The nanobody in this study covers a mostly helical surface of a Trp repressor family protein from Bacillota. Two aromatic side chains lie there among lysines, an arginine and aspartates, beside a short loop of glycine and asparagines. All structures and binding outcomes here are computational predictions, not measurements.

The target, possibly one domain of the full protein, is: MQIDKIEAKMIDEFFDGILALESKEECFAFFDDLLTLNENKTIIQRYQVAKMLYEKKTYQTIEKETHASTATIARVKRSLFDGNNSYDMLFKRIEQANKLTENEEE

The starting nanobody, numbered sequentially along its chain, is: QVQLVESGGGLVQAGGSLRLSCAASGSTSSISKMGWYRQAPGKERELVAAIRLDLDDTYYADSVKGRFTISRDNAKNTVYLQMNSLKPEDTAVYYCAAVSGDDFEKYWGQGTQVTVSS

In silico complex, binder last:
Amino acid sequence: MQIDKIEAKMIDEFFDGILALESKEECFAFFDDLLTLNENKTIIQRYQVAKMLYEKKTYQTIEKETHASTATIARVKRSLFDGNNSYDMLFKRIEQANKLTENEEE
Amino acid sequence: QVQLVESGGGLVQAGGSLRLSCAASGSTSSISKMGWYRQAPGKERELVAAIRLDLDDTYYADSVKGRFTISRDNAKNTVYLQMNSLKPEDTAVYYCAAVSGDDFEKYWGQGTQVTVSS
Repeated sequence: MQIDKIEAKMIDEFFDGILALESKEECFAFFDDLLTLNENKTIIQRYQVAKMLYEKKTYQTIEKETHASTATIARVKRSLFDGNNSYDMLFKRIEQANKLTENEEE
Repeated sequence: QVQLVESGGGLVQAGGSLRLSCAASGSTSSISKMGWYRQAPGKERELVAAIRLDLDDTYYADSVKGRFTISRDNAKNTVYLQMNSLKPEDTAVYYCAAVSGDDFEKYWGQGTQVTVSS
């Protein structure tokens, strides 16, 4: 990710804000205030594409379910293989959290 | 720690083939992905091919699709890059990389030179 023209202090302050969010409700309210509808749709679509690629779904299935273009899917696939491995980290953490909740409910 | 050792580089004429190997050693049980990068003189290092070890899912750069194939040895810890229909543009130092699934750190080999003459 290329953020070489953004002041390091501003980046740090932004992510302090992100890390201060404590619930889905707070996240929803914050991103609804921060981003336009189209911007929100785009980031949510990219996240869903990444999740489906991580699960080894076909491009056909991903296009049908997310309405993402083939170009978008390819770009996200590159990030999954040639990136900071953040998707792998998040999906693993979410999977572990879901497993603990599932066991407690039984 | 993970150590990576590449082999199989060399000089080849355009249209020829080479097979690169990368052997991983050390804390290899945590490796989740392996792949090949290359760096030509004066250019940035770029991903060429990669494989996720859990699902055998693969990625190829557009410039090598149909010509290069990444694979792994089922016995263990070795990945290969079969390079066919080589072009002078494929000339570069090729680096093996591995990603740990525990700390998500990337580990690099020392590189092997591939030179494709016209």

This nanobody is the current lead until a design improves on it. Mutations are always in the nanobody, and the partners they contact belong to the target.

The first design changes arginine 52 to valine, tyrosine 59 to phenylalanine, phenylalanine 104 to leucine and lysine 106 to leucine. Arg52 hydrogen-bonds to the target's Tyr54 backbone and rests against Tyr54 and Phe81, while Tyr59 lies on Arg78 and Phe81. Phe104 covers Asp88, Met89 and Lys92, and Lys106 grazes Asp82 and Gly83. The calculation strongly disfavors the combination and yields no reliable complex. Several contacts are disturbed at once, so no one mutation can be blamed.

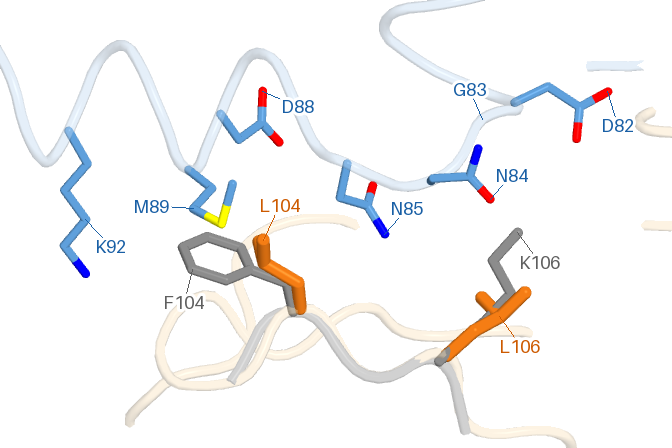
Phenylalanine 104 to leucine and lysine 106 to leucine, overlaid on the lead's pose near target Asp82, Met89 and Lys92, with old side chains gray, new ones orange and the target blue. The close-ups each come from a single predicted structure, whose polar contacts are dashed; the text follows the consensus of the predictions, so the two can differ.

Next comes threonine 58 to arginine, in CDR2, where the threonine's backbone hydrogen-bonds to target Lys77. This design scores below the current lead. The arginine only brushes Lys77 and Phe81, and the bond is lost, although nanobody Lys106 gains one to the Gly83 backbone. A positive charge may be unwelcome so near Lys77.

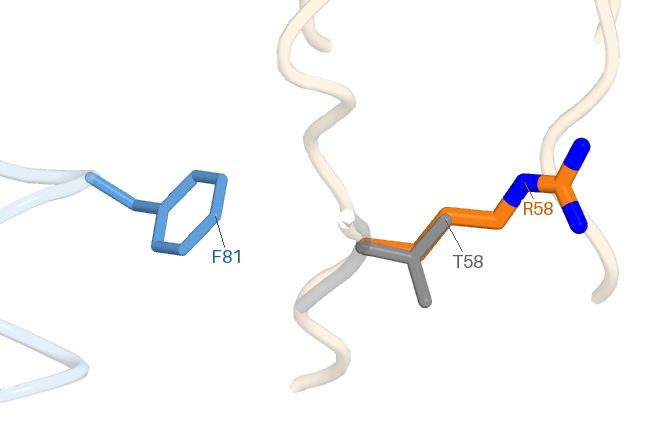
Threonine 58 to arginine, with target Phe81.

Alanine 50 to aspartate alters a CDR2 residue that sits against the ring of target Phe81. The variant is predicted to bind far more weakly, and its placement is uncertain. Burying a carboxylate against a nonpolar ring probably costs water interactions that nothing repays.

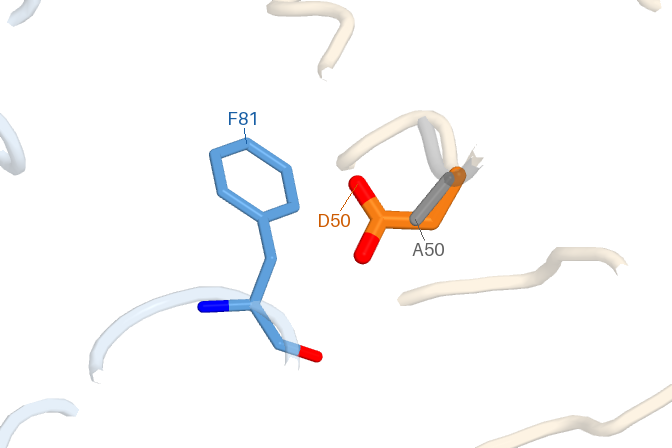
Alanine 50 to aspartate, overlaid on the lead's pose beside target Phe81.

Leucine 55 to methionine replaces a residue that leans on target Lys56 and hydrogen-bonds to it through the backbone. The calculation disfavors it. Methionine hardly reaches Tyr54 or Lys56, and nanobody Gly101 loses its backbone bond to Lys92. The longer, more flexible side chain may settle less well against the lysine.

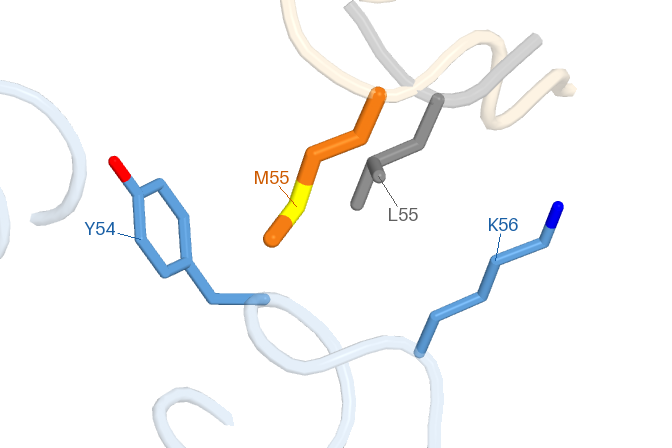
Leucine 55 to methionine, with target Tyr54 and Lys56.

Another design combines isoleucine 51 to proline, tyrosine 59 to leucine, valine 99 to leucine and glycine 101 to serine. Ile51 skims target Phe81, Tyr59 rests on Arg78 and Phe81, Val99 meets Asn85, and Gly101 bonds to Lys92. It scores far below the lead, with no dependable binding geometry. Proline could distort the strand entering CDR2, but its effect is not isolated.

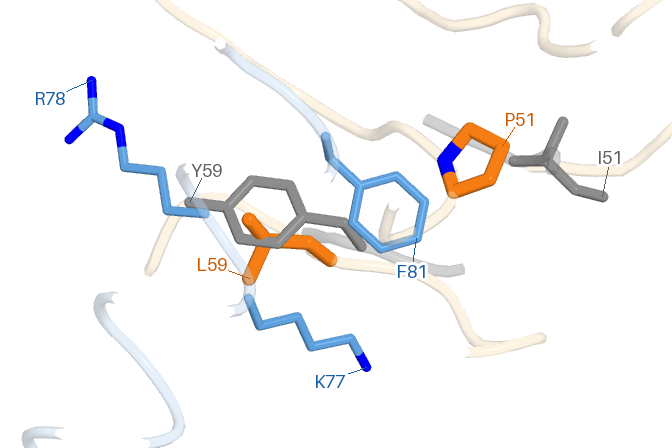
Tyrosine 59 to leucine and isoleucine 51 to proline, overlaid on the lead's pose near target Lys77, Arg78 and Phe81.

Leucine 55 to glutamate, aspartate 56 to glutamate, aspartate 57 to asparagine and lysine 106 to glycine are then tested together. The three CDR2 residues all touch target Lys56, Asp56 only faintly, and Asp57 also forms a salt bridge with Lys77. Lys106 lies at the edge of the target's loop. Predicted binding is much weaker, and no convincing complex emerges. Losing the salt bridge and the leucine's packing may both contribute.

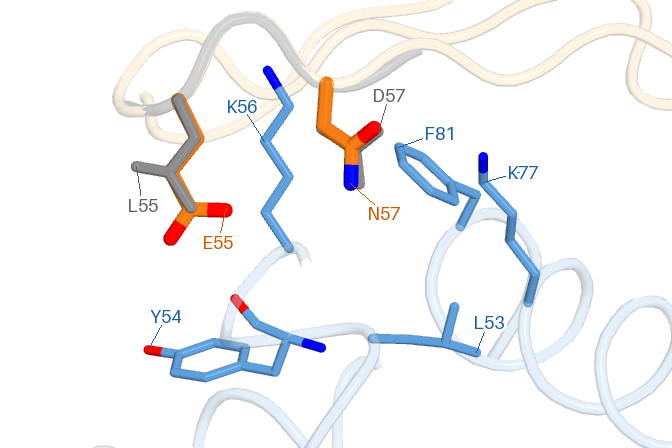
Aspartate 57 to asparagine and leucine 55 to glutamate, overlaid on the lead's pose near target Lys56, Lys77 and Phe81.

The next design carries threonine 28 to isoleucine, aspartate 54 to isoleucine, aspartate 103 to threonine and phenylalanine 104 to leucine. Only Phe104 has lasting contacts, with target Asp88, Met89 and Lys92 and, by a backbone bond, Asn85. This set is strongly disfavored by the calculation and cannot be placed with confidence. Loss of the ring is a plausible cause, though the other mutations could reshape the loops.

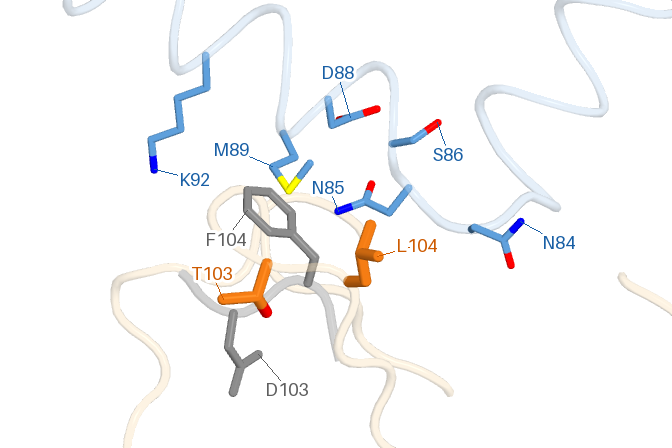
Phenylalanine 104 to leucine and aspartate 103 to threonine, with target Asn85, Asp88, Met89 and Lys92.

Lysine 106 to arginine changes a CDR3 residue that makes only glancing contact with target Asp82 and Gly83. The design is predicted to bind more tightly and becomes the current lead. Arg106 hydrogen-bonds to the backbones of Phe81 and Gly83. Its broad guanidinium group can probably span carbonyl oxygens that lysine's single amino group cannot reach together.

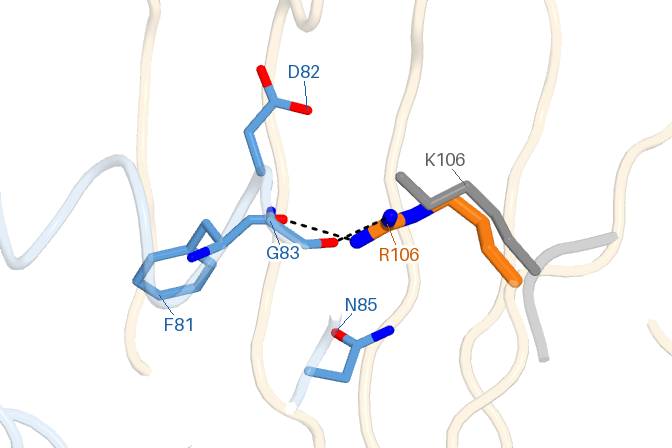
Lysine 106 to arginine, with target Phe81, Asp82, Gly83 and Asn85.

Arginine 106 to serine puts a small polar group where those two bonds form. It scores far below the new lead. Serine retains only a faint contact with target Asn85 and is apparently too short to reach the carbonyls.

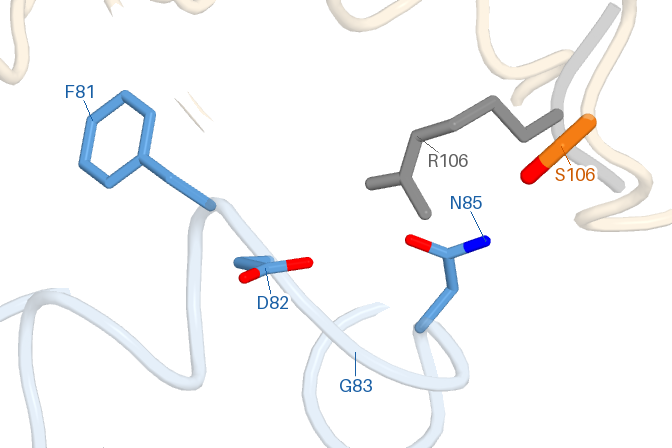
Arginine 106 to serine, with target Phe81, Gly83 and Asn85.

Arginine 106 to methionine offers the same stretch of target backbone a long, uncharged side chain. The calculation heavily disfavors it and finds no trustworthy arrangement. Together with the serine and lysine results, this suggests that the position needs both reach and a broad set of hydrogen-bond donors.

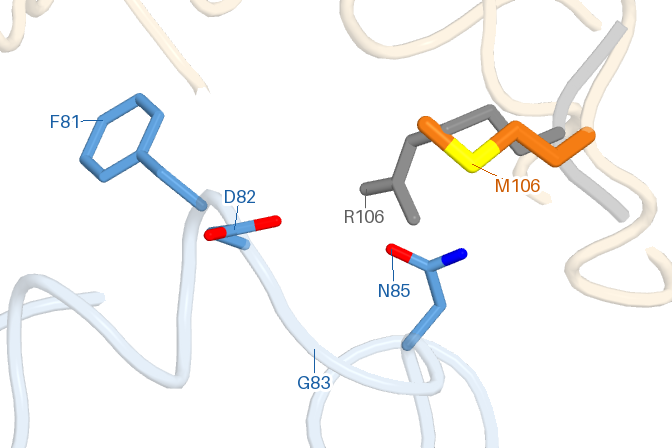
Arginine 106 to methionine, overlaid on the lead's pose near target Phe81, Gly83 and Asn85.

Arginine 52 to phenylalanine replaces a side chain that, in this lead, bonds to the backbones of target Leu53 and Tyr54 while lying against Tyr54 and Phe81. Much weaker binding is predicted, without a reliable pose. A ring might suit the aromatic neighbors, but it cannot supply the hydrogen bonds.

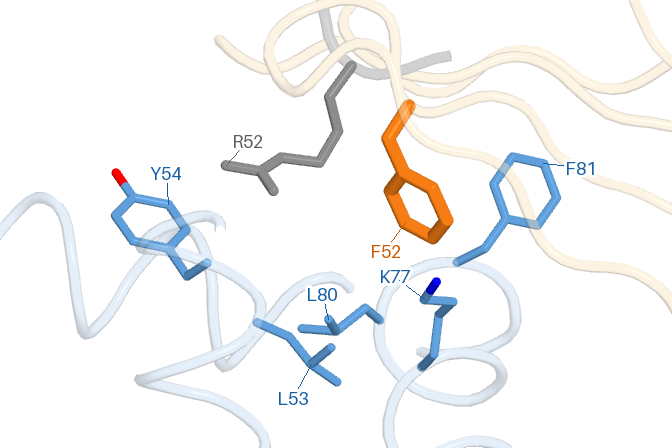
Arginine 52 to phenylalanine, with target Leu53, Tyr54 and Phe81.

Leucine 55 to proline returns to the residue that rests on and bonds to target Lys56. The design scores about level with the lead, which is retained. Proline keeps the packing without the backbone bond. Since methionine lost both, snug contact may matter more here than the bond.

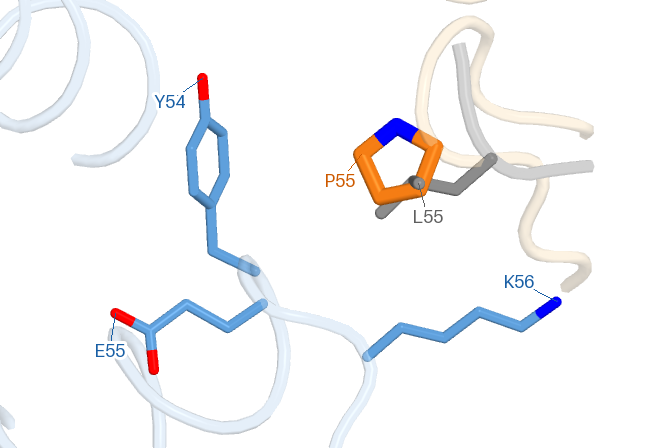
Leucine 55 to proline, with target Tyr54, Glu55 and Lys56.

A further design joins isoleucine 51 to serine, glycine 101 to glutamate, phenylalanine 104 to tryptophan and arginine 106 to isoleucine. Ile51 grazes target Phe81, Gly101 and Phe104 both meet Lys92, and Arg106 holds the Phe81 and Gly83 backbones. It falls far below the lead in score, and its position on the target is unresolved. Given the single mutations at 106, losing that arginine could be explanation enough.

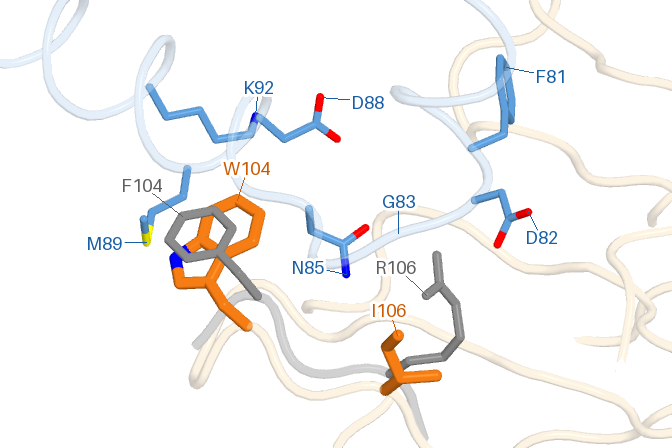
Phenylalanine 104 to tryptophan and arginine 106 to isoleucine, with target Phe81, Gly83, Met89 and Lys92.

Serine 32 to tyrosine, alanine 50 to methionine, aspartate 54 to glutamate and tyrosine 59 to isoleucine come next as a group. Ser32 and Asp54 have no stable partners, while Ala50 and Tyr59 lie against target Phe81, and Tyr59 also against Arg78. The calculation favors this design, and all four mutations pass into the current lead.

Tyr32 in CDR1 now rests on and hydrogen-bonds to target Asp88. Met50 keeps the Phe81 contact, Ile59 touches Lys77 as well as Arg78 and Phe81, and Glu54 remains unengaged. Nanobody Arg106 gains a bond to Asn85, Leu47 trades Phe81 for Arg78, and Asp57 leaves Phe81. The added bonds and repacking may explain the gain, but no single mutation can claim it.

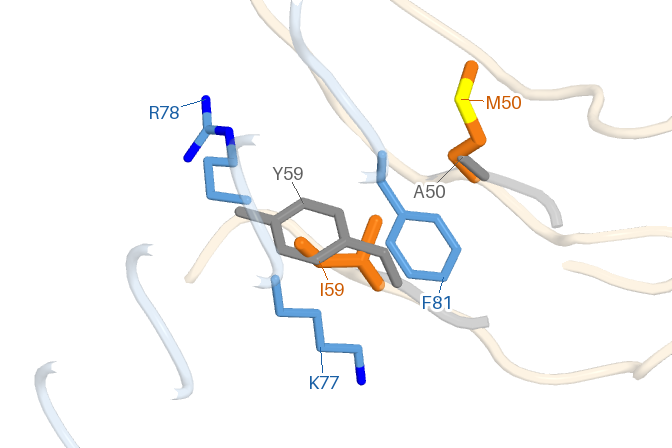
Tyrosine 59 to isoleucine and alanine 50 to methionine, with target Lys77, Arg78 and Phe81.

The following design changes leucine 55 to isoleucine, aspartate 57 to serine, glycine 101 to arginine and arginine 106 to lysine. Leu55 and Asp57 lean on target Lys56, Gly101 now only skims Lys92, and Arg106 bonds to Phe81, Gly83 and Asn85. It is predicted to bind far more weakly, with no well-defined complex. Lysine undoes an earlier gain, and an arginine near Lys92 may add repulsion.

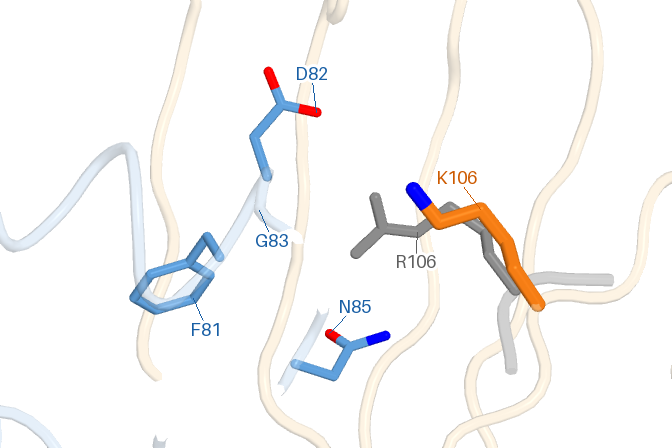
Arginine 106 to lysine, overlaid on the lead's pose near target Phe81, Gly83 and Asn85.

Lysine 33 to tryptophan changes a CDR1 residue that hydrogen-bonds to the target's Leu80 backbone and Asn85 and forms a salt bridge with Asp88. The calculation strongly disfavors it and gives no credible placement. A bulky, neutral ring is unlikely to satisfy three polar partners.

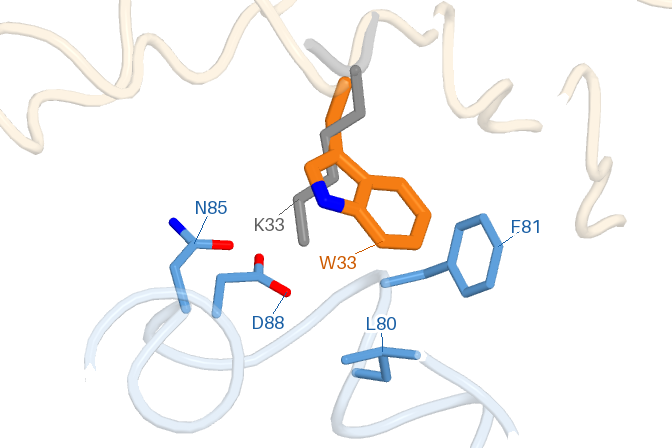
Lysine 33 to tryptophan, overlaid on the lead's pose near target Leu80, Asn85 and Asp88.

The best design overall therefore carries Tyr32, Met50, Glu54, Ile59 and Arg106. It scores above the starting nanobody, and its predicted interface is of moderate confidence.

Its sequence is: QVQLVESGGGLVQAGGSLRLSCAASGSTSSIYKMGWYRQAPGKERELVAMIRLELDDTIYADSVKGRFTISRDNAKNTVYLQMNSLKPEDTAVYYCAAVSGDDFERYWGQGTQVTVSS

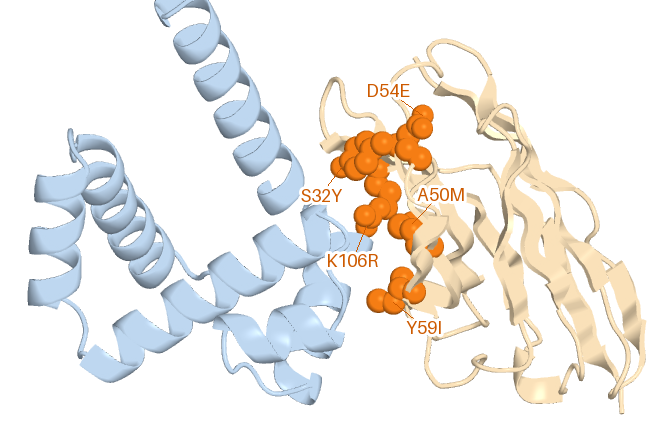
The final complex, with the target pale blue, the nanobody pale orange and the mutated side chains as orange spheres.

Against this target, the predictions favor long, positively charged hydrogen-bond donors that reach exposed backbone. On the nanobody, Lys33 meets target Leu80, Arg52 meets Leu53 and Tyr54, and Arg106 meets Phe81 and Gly83. The predictions also favor nonpolar side chains at nanobody positions 50 and 59 around target Phe81, and leucine or proline at 55 against Lys56. Tyr32 beside target Asp88 and Phe104 over Met89 belong to the best design, though neither is tested alone. The calculations argue against an acid at 50, methionine at 55, arginine at 58, and trading any of the three basic anchors for a hydrophobic side chain.